Biochemist: The target is an SGNH hydrolase-type esterase domain-containing protein from Pseudobacteroides.

Target sequence: MTKQDINDSIQRVDEHHIERHEHFLNFKINNKIDLLFIGDSITRRWLEVPHLWEAYFSKYNSANFGVGADTIQNLKWRILNGELDDIQPKVVVVLIGTNNLAHYSAEEVFQGIEGILDIFKEKLPNSKIILMGLLPRDPDEECSDYISKVTDVNKKLHKLSKERNLIFLDIGKEFIIENNKVNRSLMEDGLHLIEPGYVIWGDIIGPIIRDNF

Starting minibinder: SRRARRERRLREARRLLRELFGGDPSSPRAQRFLRQLDRAAEKNPAALVRALRRIRRGGRRYNPDNLDAFQDDVLDFLEIVVTPARFNDLFRP

Predicted structure:
């Protein structure tokens, strides 16, 4: 089977995607959004540490538009299909692409993220964008070296962020311990952050968000 | 035979689902998701077994009170196992 083009807009048909998408469309009608986090499960799982979200971000009119398992193409579909319509966040934090790493080259992942940023520029022209670098992850059955690919993507994203006057934030160094392995005390399954990992992220990004509000 | 192997994997996927989601699935959301996973298992039982075994290794328990975590974990590992190109095929009617 031919893999999907990184630039495709692809709607998911599972109940999680449907429910989250409908929730976001309703949420933005009923709530002002000044701080938006958007991405995949790593973004969504701030909901599993609500005390940290409250401590760091509830002083803003904040929203979490994370969806589990989302690829770049899935996020592209969501932002082309209403999730960014008629909102004017002051700050947007985007983290997307890890779910593409196993089957796409670093260049393809970079191009997909660039496409997301193109849509942000069109739909959110007055927002400050904080572009997160992809986080490291341990090998799995599908890929033996995610960290090398993450490094390549993040170099391209950093360069792009300078060209586009975006804030680039790469916290990956905090999560690597040795021999190209992640710190499982911060990323229990080698991919997803647990509470201590979110403390690191919140402590680093908190001042950046404040200074760019 | 291929049919016999498929049936063994389907039984295993269903056993793992019951093992991992040990609470009473009284919630309509939980029931819908579990039915969706059973249909996905019928389409590709090997993929479900692989994803669920990875989840079991993590030791996390699931019930209606943490359904979102269960959805995330299952869907994240399924996407890895089947590739993005095949992910929707598991969930189409």
């Amino acid at each position: 089977m031919t893999k999907q083009d990184i630039n495709d807009s692809i709607q998911r048909v599972d109940e999680h995607h449907i429910e989250r998408h409908e929730h976001f469309l309703n949420f933005k009608i009923n709530n002002k959004i000044d701080l938006l986090f958007i991405g995949d499960s790593i973004t969504r799982r701030w909901l599993e540490v609500p005390h940290l979200w409250e401590a760091y971000f509830s002083k803003y009119n904040s929203a979490n538009f994370g969806v589990g398992a989302d690829t770049i193409q899935n996020l592209k579909w969501r932002i082309l299909n209403g999730e960014l319509d008629d909102i004017q966040p002051k700050v947007v934090v985007v983290l997307i692409g890890t779910n593409n790493l196993a089957h796409y080259s670093a260049e393809e992942v970079f191009q997909g993220i660039e496409g997301i940023l193109d849509i942000f520029k069109e739909k959110l022209p007055n927002s400050k964008i904080i572009l997160m670098g992809l986080l490291p992850r341990d090998p799995d059955e599908e890929c033996s070296d995610y960290i090398s690919k993450v490094t390549d993507v993040n170099k391209k994203l950093h360069k792009l962020s300078k060209e586009r006057n975006l804030i680039f934030l790469d916290i990956g160094k905090e999560f690597i311990i040795e021999n190209n392995k992640v710190n499982r005390s911060l990323m229990e399954d080698g991919l997803h952050l647990i509470e201590p990992g979110y403390v690191i992220w919140g402590d680093i990004i908190g001042p950046i968000i404040r200074d760019n509000f | 035979s291929r049919r016999a192997r498929r049936e063994r994997r389907l039984r295993e996927a269903r056993r793992l689902l019951r093992e991992l989601f040990g609470g009473d699935p009284s919630s309509p959301r939980a029931q819908r998701f579990l039915r969706q996973l059973d249909r996905a298992a019928e389409k590709n039982p090997a993929a479900l077994v692989r994803a669920l075994r990875r989840i079991r290794r993590g030791g996390r328990r699931y019930n209606p009170d943490n359904l979102d975590a269960f959805q995330d974990d299952v869907l994240d590992f399924l996407e890895i196992v089947v590739t993005p190109a095949r992910f929707n095929d598991l969930f189409r009617p």

All structures and effects on binding are computed predictions, not measurements.

The first trial gives the binder arginine in place of Gln36 and aspartate in place of Asn88. What happens?

Structural biologist: Gln36 rests against the target's Asp14 and Glu15, hydrogen-bonding to the Glu15 backbone. Asn88 bonds to the target backbone at Gln11 and Val13. Predicted affinity decreases sharply, and no reliable pose emerges. Losing those amide bonds may be responsible, but the edits cannot be separated.

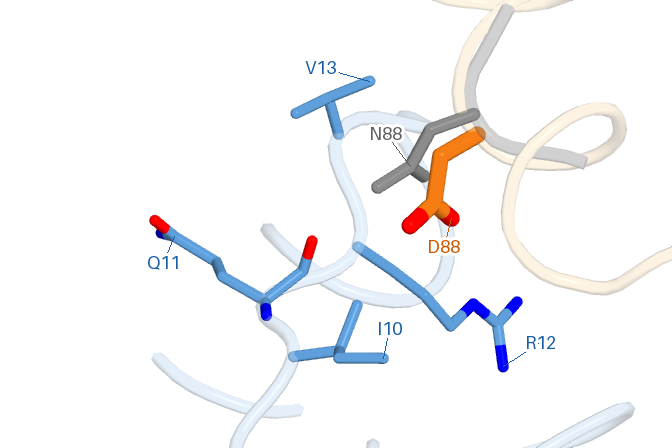
Aspartate in place of Asn88, overlaid on the earlier pose near target Gln11 and Val13, with the old side chain gray, the new orange and target residues blue. Dashes in these pictures mark polar contacts in a single prediction; the text counts only contacts that most of the models share.

Biochemist: What about lysine in place of Gln36?

Structural biologist: This removes the amide beside target Asp14 and Glu15. Predicted affinity is lower than for the starting design. The binder adopts a different pose, with Lys36 bonding to the backbone of target Glu48, which suggests that nearby acids alone do not make a good site for lysine.

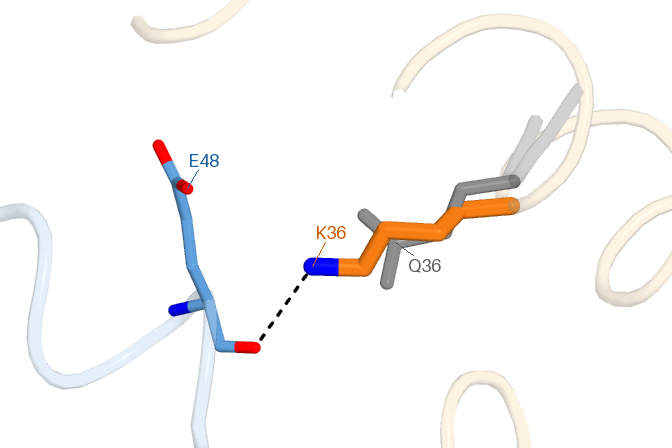
Lysine in place of Gln36 near target Glu48, with the old binder overlaid on the new pose.

Biochemist: And arginine in place of Gln36, with serine in place of Arg50?

Structural biologist: Besides Gln36's contacts, this gives up Arg50's salt bridges to target Glu141 and Glu142. Predicted affinity is far lower. The binder cannot be placed with confidence, and either edit could be responsible.

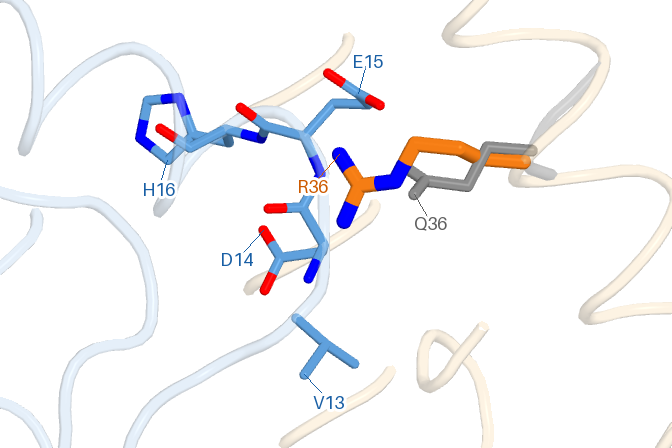
Arginine in place of Gln36, overlaid on the earlier pose near target Asp14 and Glu15.

Biochemist: How does methionine in place of Phe91 fare?

Structural biologist: Phe91, in the binder's fifth helix, lies against target Val13 and Asp14. Predicted affinity decreases steeply, leaving no dependable pose. A flexible methionine probably cannot replace the ring's broad, rigid surface. The starting design remains the running best.

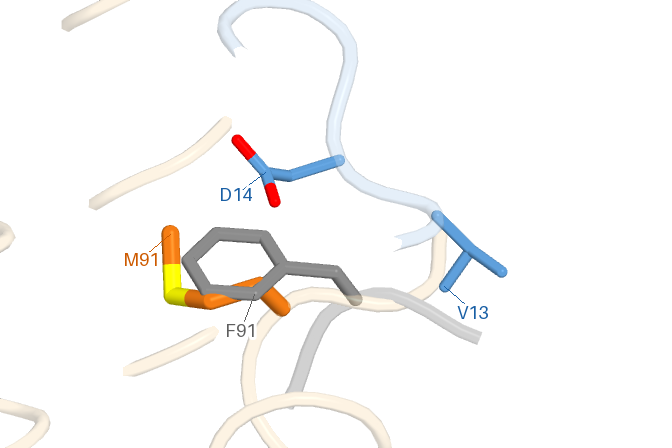
Methionine in place of Phe91 beside target Val13 and Asp14.

Biochemist: What does glutamate in place of Ala85 do?

Structural biologist: Ala85, in the same helix, touches target Met1 and Gln4. Predicted affinity increases, making this the running best. Glu85 sits against Gln4 and forms a backbone hydrogen bond with it. Elsewhere, binder Phe77, Glu79 and Pro84 gain contacts with target Asp189, Thr71 and Tyr104, respectively, so the benefit may partly reflect better overall seating.

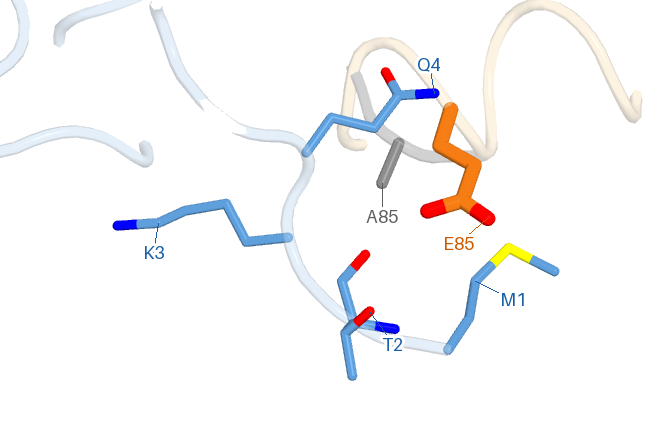
Glutamate in place of Ala85 beside target Met1 through Gln4.

Biochemist: Next comes asparagine in place of Asp72, with alanine in place of Glu85.

Structural biologist: Asp72, in the binder's fourth helix, forms salt bridges with target Arg44 and Arg45, while Glu85 meets target Gln4. Predicted affinity is much lower. Asn72 still touches Arg44 and bonds to target His16, but the bridges are gone; Ala85 keeps the Gln4 contacts. Both the lost charge pairing and the reversal of the previous edit plausibly contribute.

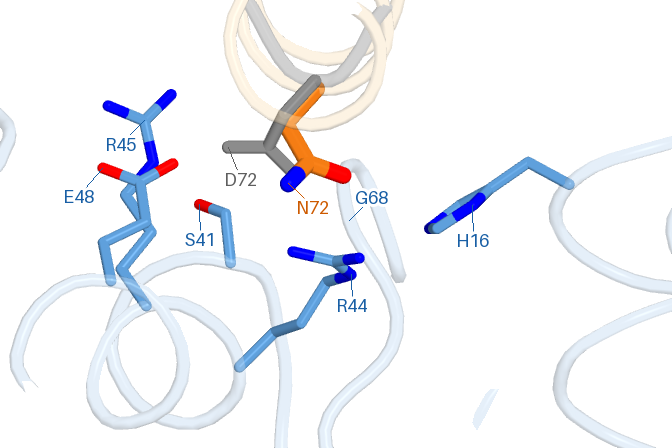
Asparagine in place of Asp72 near target His16, Arg44 and Arg45.

Biochemist: What follows from histidine in place of Gln36 and tyrosine in place of Asn88?

Structural biologist: In the running best, Gln36 touches target Glu15, and Asn88 bonds to the backbone of target Gln11 and Val13. There is a large decrease in predicted affinity, with no trustworthy pose. Rings may fit poorly where the amides sit, though neither edit is tested alone.

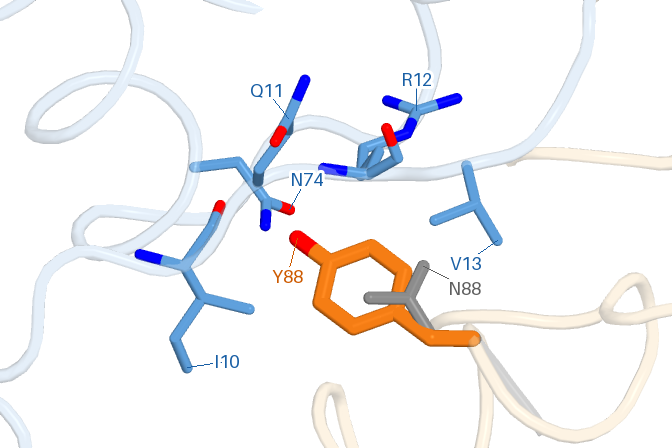
Tyrosine in place of Asn88, overlaid on the earlier pose near target Gln11 and Val13.

Biochemist: And arginine in place of Gln36 by itself?

Structural biologist: Only the glutamine against target Glu15 changes. Predicted affinity is far lower, and the binder's placement is again uncertain. This edit is therefore damaging even without its earlier partners. The site seems to prefer glutamine's size and neutral amide to a longer, charged side chain.

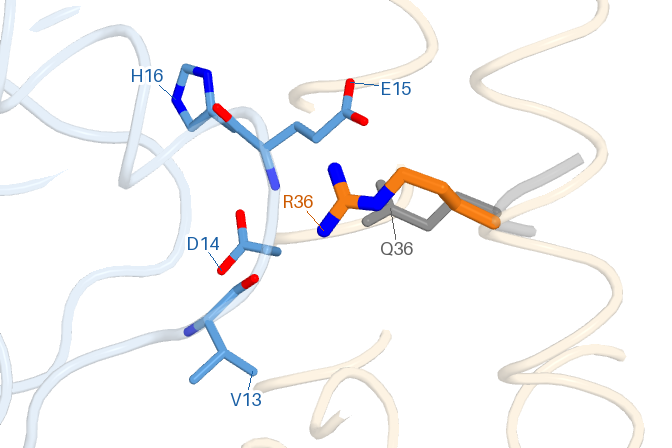
Arginine in place of Gln36, overlaid on the earlier pose beside target Val13 through His16.

Biochemist: What about threonine in place of Asp76 and aspartate in place of Arg86?

Structural biologist: Asp76 hydrogen-bonds to the target's Ser41, His192 and Ala69 backbone, and pairs with its Arg45. Arg86 only grazes target Met1. Predicted affinity is higher, and both edits join Glu85 in the running best. Thr76 rests against Ala69 and His192, while Asp86 makes no lasting target contact. Stripping water from Asp76 may cost more than its bonds repay, but the gain could come from either edit.

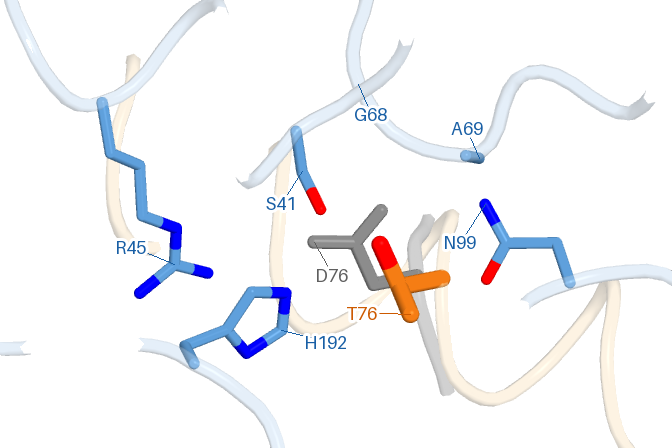
Threonine in place of Asp76 among target Ser41, Arg45, Ala69 and His192.

Biochemist: How does arginine in place of Glu79 compare?

Structural biologist: Glu79, in the binder's fourth helix, touches target Thr71. Predicted affinity increases, so Arg79 is carried forward. It keeps that contact and hydrogen-bonds to the target's Asn74 and Ala69 backbone, with a backbone hydrogen bond to target His103 as well. Arginine's reach and hydrogen-bond donors apparently outweigh repulsion from the target's nearby Arg12.

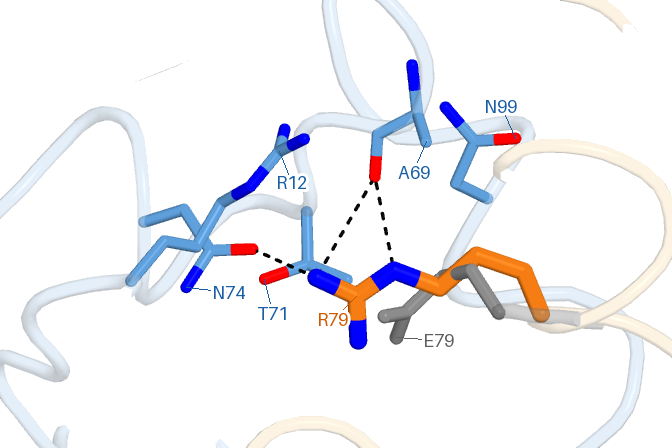
Arginine in place of Glu79 among target Arg12, Ala69, Thr71 and Asn74.

Biochemist: Does asparagine in place of Asp73 change anything?

Structural biologist: Asp73 pairs with target Arg45 but also lies near target Asp189. Predicted affinity is about the same, and the running best stands. Asn73 hardly reaches Arg45, so losing an attraction and a repulsion together may balance out.

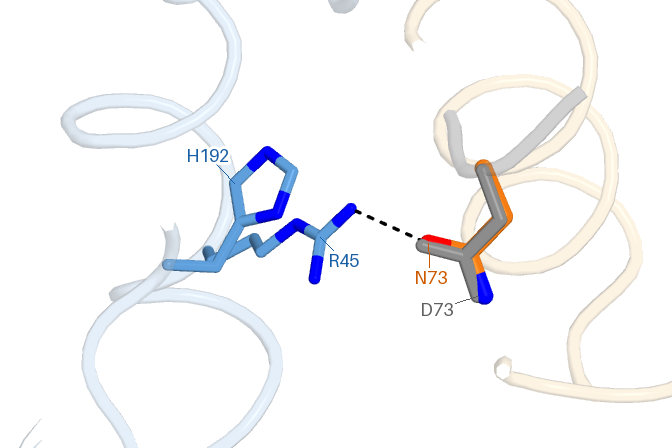
Asparagine in place of Asp73 near target Arg45 and His192.

Biochemist: What about methionine in place of Gln71 with isoleucine in place of Leu75?

Structural biologist: Gln71 hydrogen-bonds to target His16, and Leu75 leans on target Asp14 and His16. Predicted affinity is essentially unchanged, so neither edit is kept. Met71 lies along target Glu15, His16 and Glu19, while Ile75 meets target Asp14 and Ala69. The new packing may simply offset what is lost.

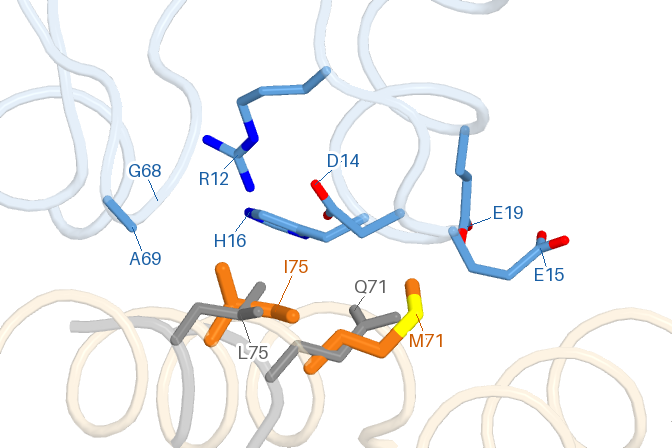
Methionine in place of Gln71 and isoleucine in place of Leu75 near target Asp14, His16, Glu19 and Ala69.

Biochemist: And tyrosine in place of Asp72?

Structural biologist: Asp72 touches target Ser41 and bridges to target Arg44 and Arg45. Predicted affinity decreases. The ring contacts target His16, Arg44, Val67 and Gly68, but cannot form salt bridges, and binder Gln36 loses its bond to the target backbone. Together with the earlier asparagine variant, this suggests that negative charge matters at position 72.

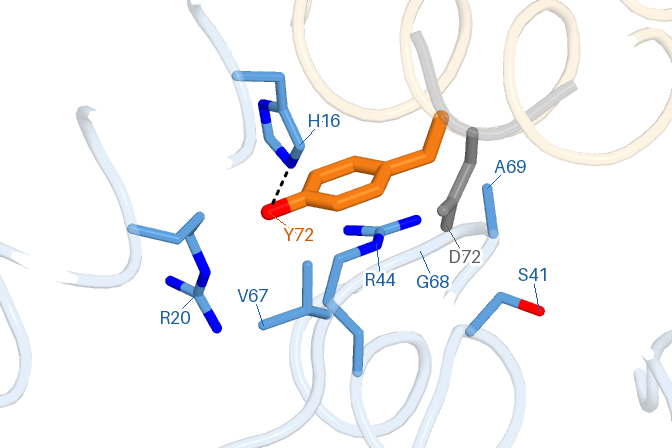
Tyrosine in place of Asp72 among target His16, Arg44, Val67 and Gly68.

Biochemist: What happens with glutamine in place of the binder's Ala69?

Structural biologist: That alanine only brushes target Arg44 and Glu48. Predicted affinity holds roughly level, and the edit is left behind. Gln69 reaches Glu48, but binder Arg60 loses its salt bridge to that residue, perhaps an even exchange.

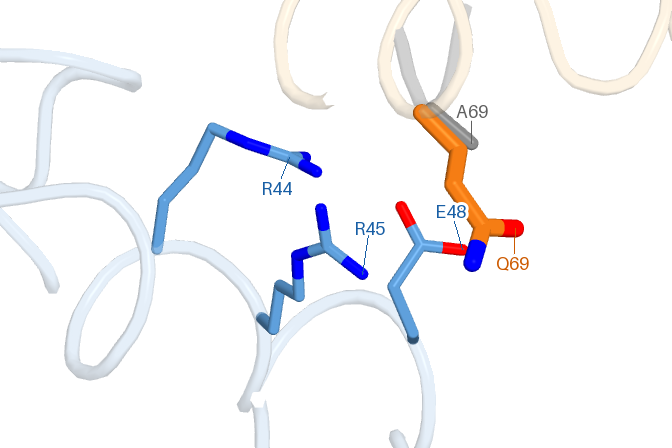
Glutamine in place of binder Ala69 near target Arg44, Arg45 and Glu48.

Biochemist: How about lysine in place of Arg32 and glutamine in place of Arg54?

Structural biologist: Arg32 forms salt bridges with target Glu15 and Glu19, and Arg54 with target Glu141. There is no clear change in predicted affinity, so the running best stays. Lys32 keeps the Glu15 bridge, while Gln54 scarcely contacts Glu141. The lost bridges may be dispensable because binder Arg29 and Arg50 also pair with those acids.

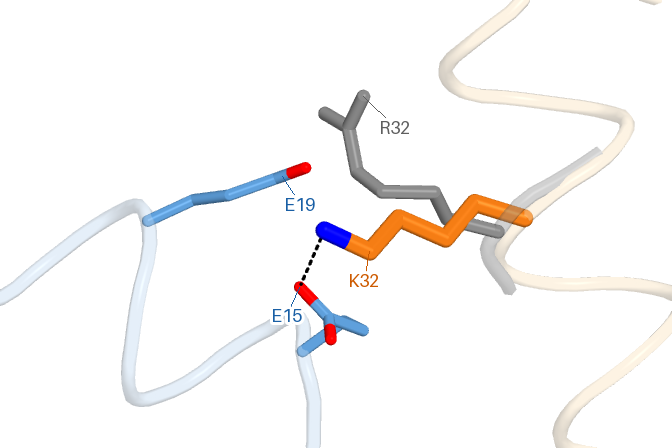
Lysine in place of Arg32 beside target Glu15 and Glu19.

Biochemist: What does histidine in place of Glu85 do?

Structural biologist: Glu85 now lies against target Lys3 and Gln4, bonding to the Gln4 backbone. Predicted affinity is much lower. His85 only skims target Met1, Thr2 and Gln4. Glutamate's shape and its negative charge near Lys3 may explain its advantage over both histidine and alanine.

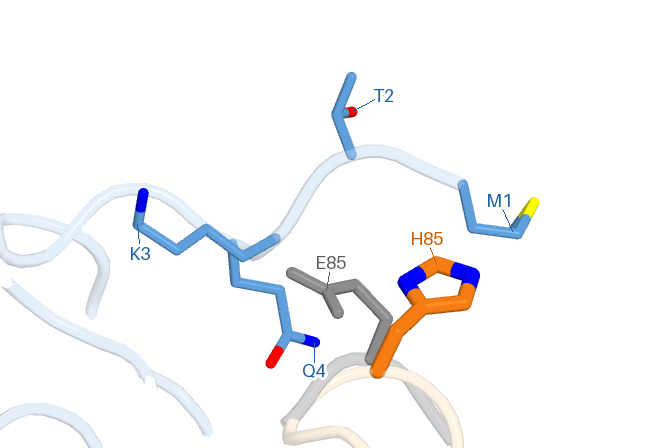
Histidine in place of Glu85 beside target Met1 through Gln4.

Biochemist: And tyrosine in place of Gln36 with valine in place of Asn88?

Structural biologist: Gln36 and Asn88 bond to the target backbone at Glu15 and Gln11, respectively. Predicted affinity decreases greatly. Tyr36 makes only glancing contact with target Val13 and Glu15, and Val88 with target Gln4. The missing backbone bonds are a likely cause, though each edit's share is unknown.

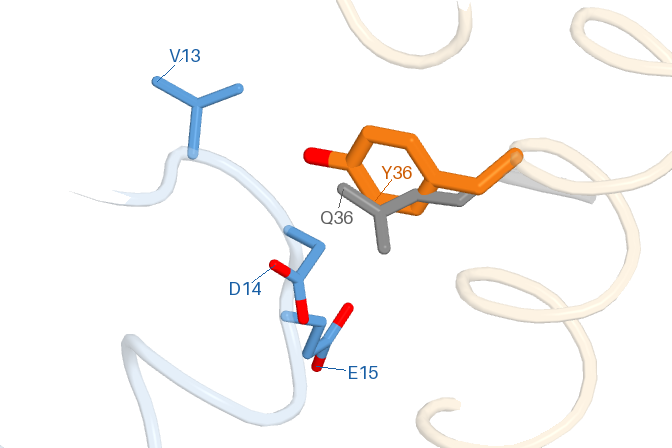
Tyrosine in place of Gln36 near target Val13, Asp14 and Glu15.

Biochemist: Which design comes out best overall?

Structural biologist: The one with threonine in place of Asp76, arginine in place of Glu79, glutamate in place of Ala85 and aspartate in place of Arg86. Its predicted affinity is far higher than the starting design's, and its interface is modelled with confidence.

Final sequence: SRRARRERRLREARRLLRELFGGDPSSPRAQRFLRQLDRAAEKNPAALVRALRRIRRGGRRYNPDNLDAFQDDVLTFLRIVVTPEDFNDLFRP

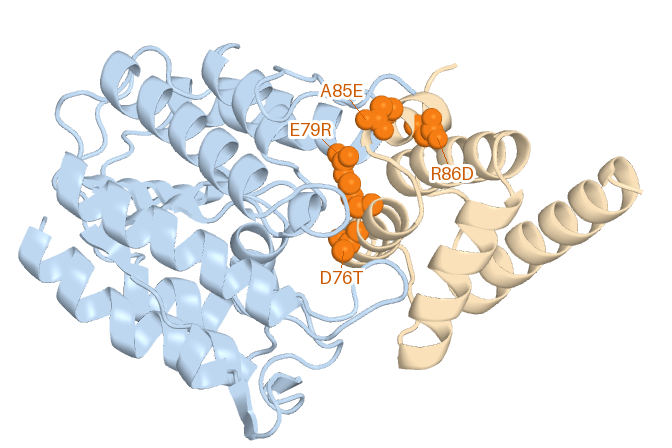
The final complex, with the target pale blue, the binder pale orange and side chains that differ from the start as orange spheres.

Biochemist: What does this target want from a binder?

Structural biologist: The predictions favor glutamine at binder position 36 and phenylalanine at 91 along the target's Val13 to Glu15 stretch. They also favor aspartate at 72 facing target Arg44 and Arg45, arginine at 79 reaching target Ala69 and Asn74, and glutamate at 85 beside target Lys3 and Gln4. Binder Asn88 appears worth keeping for its backbone bonding, although it only ever changes alongside Gln36. Likewise, Thr76 and Asp86 are supported only as a pair.

Binder positions 32, 54, 69, 71, 73 and 75 tolerate the edits tried, without predicted gain. The predictions argue against long, positive side chains at 36, removing the charge at 72, histidine at 85 and methionine at 91.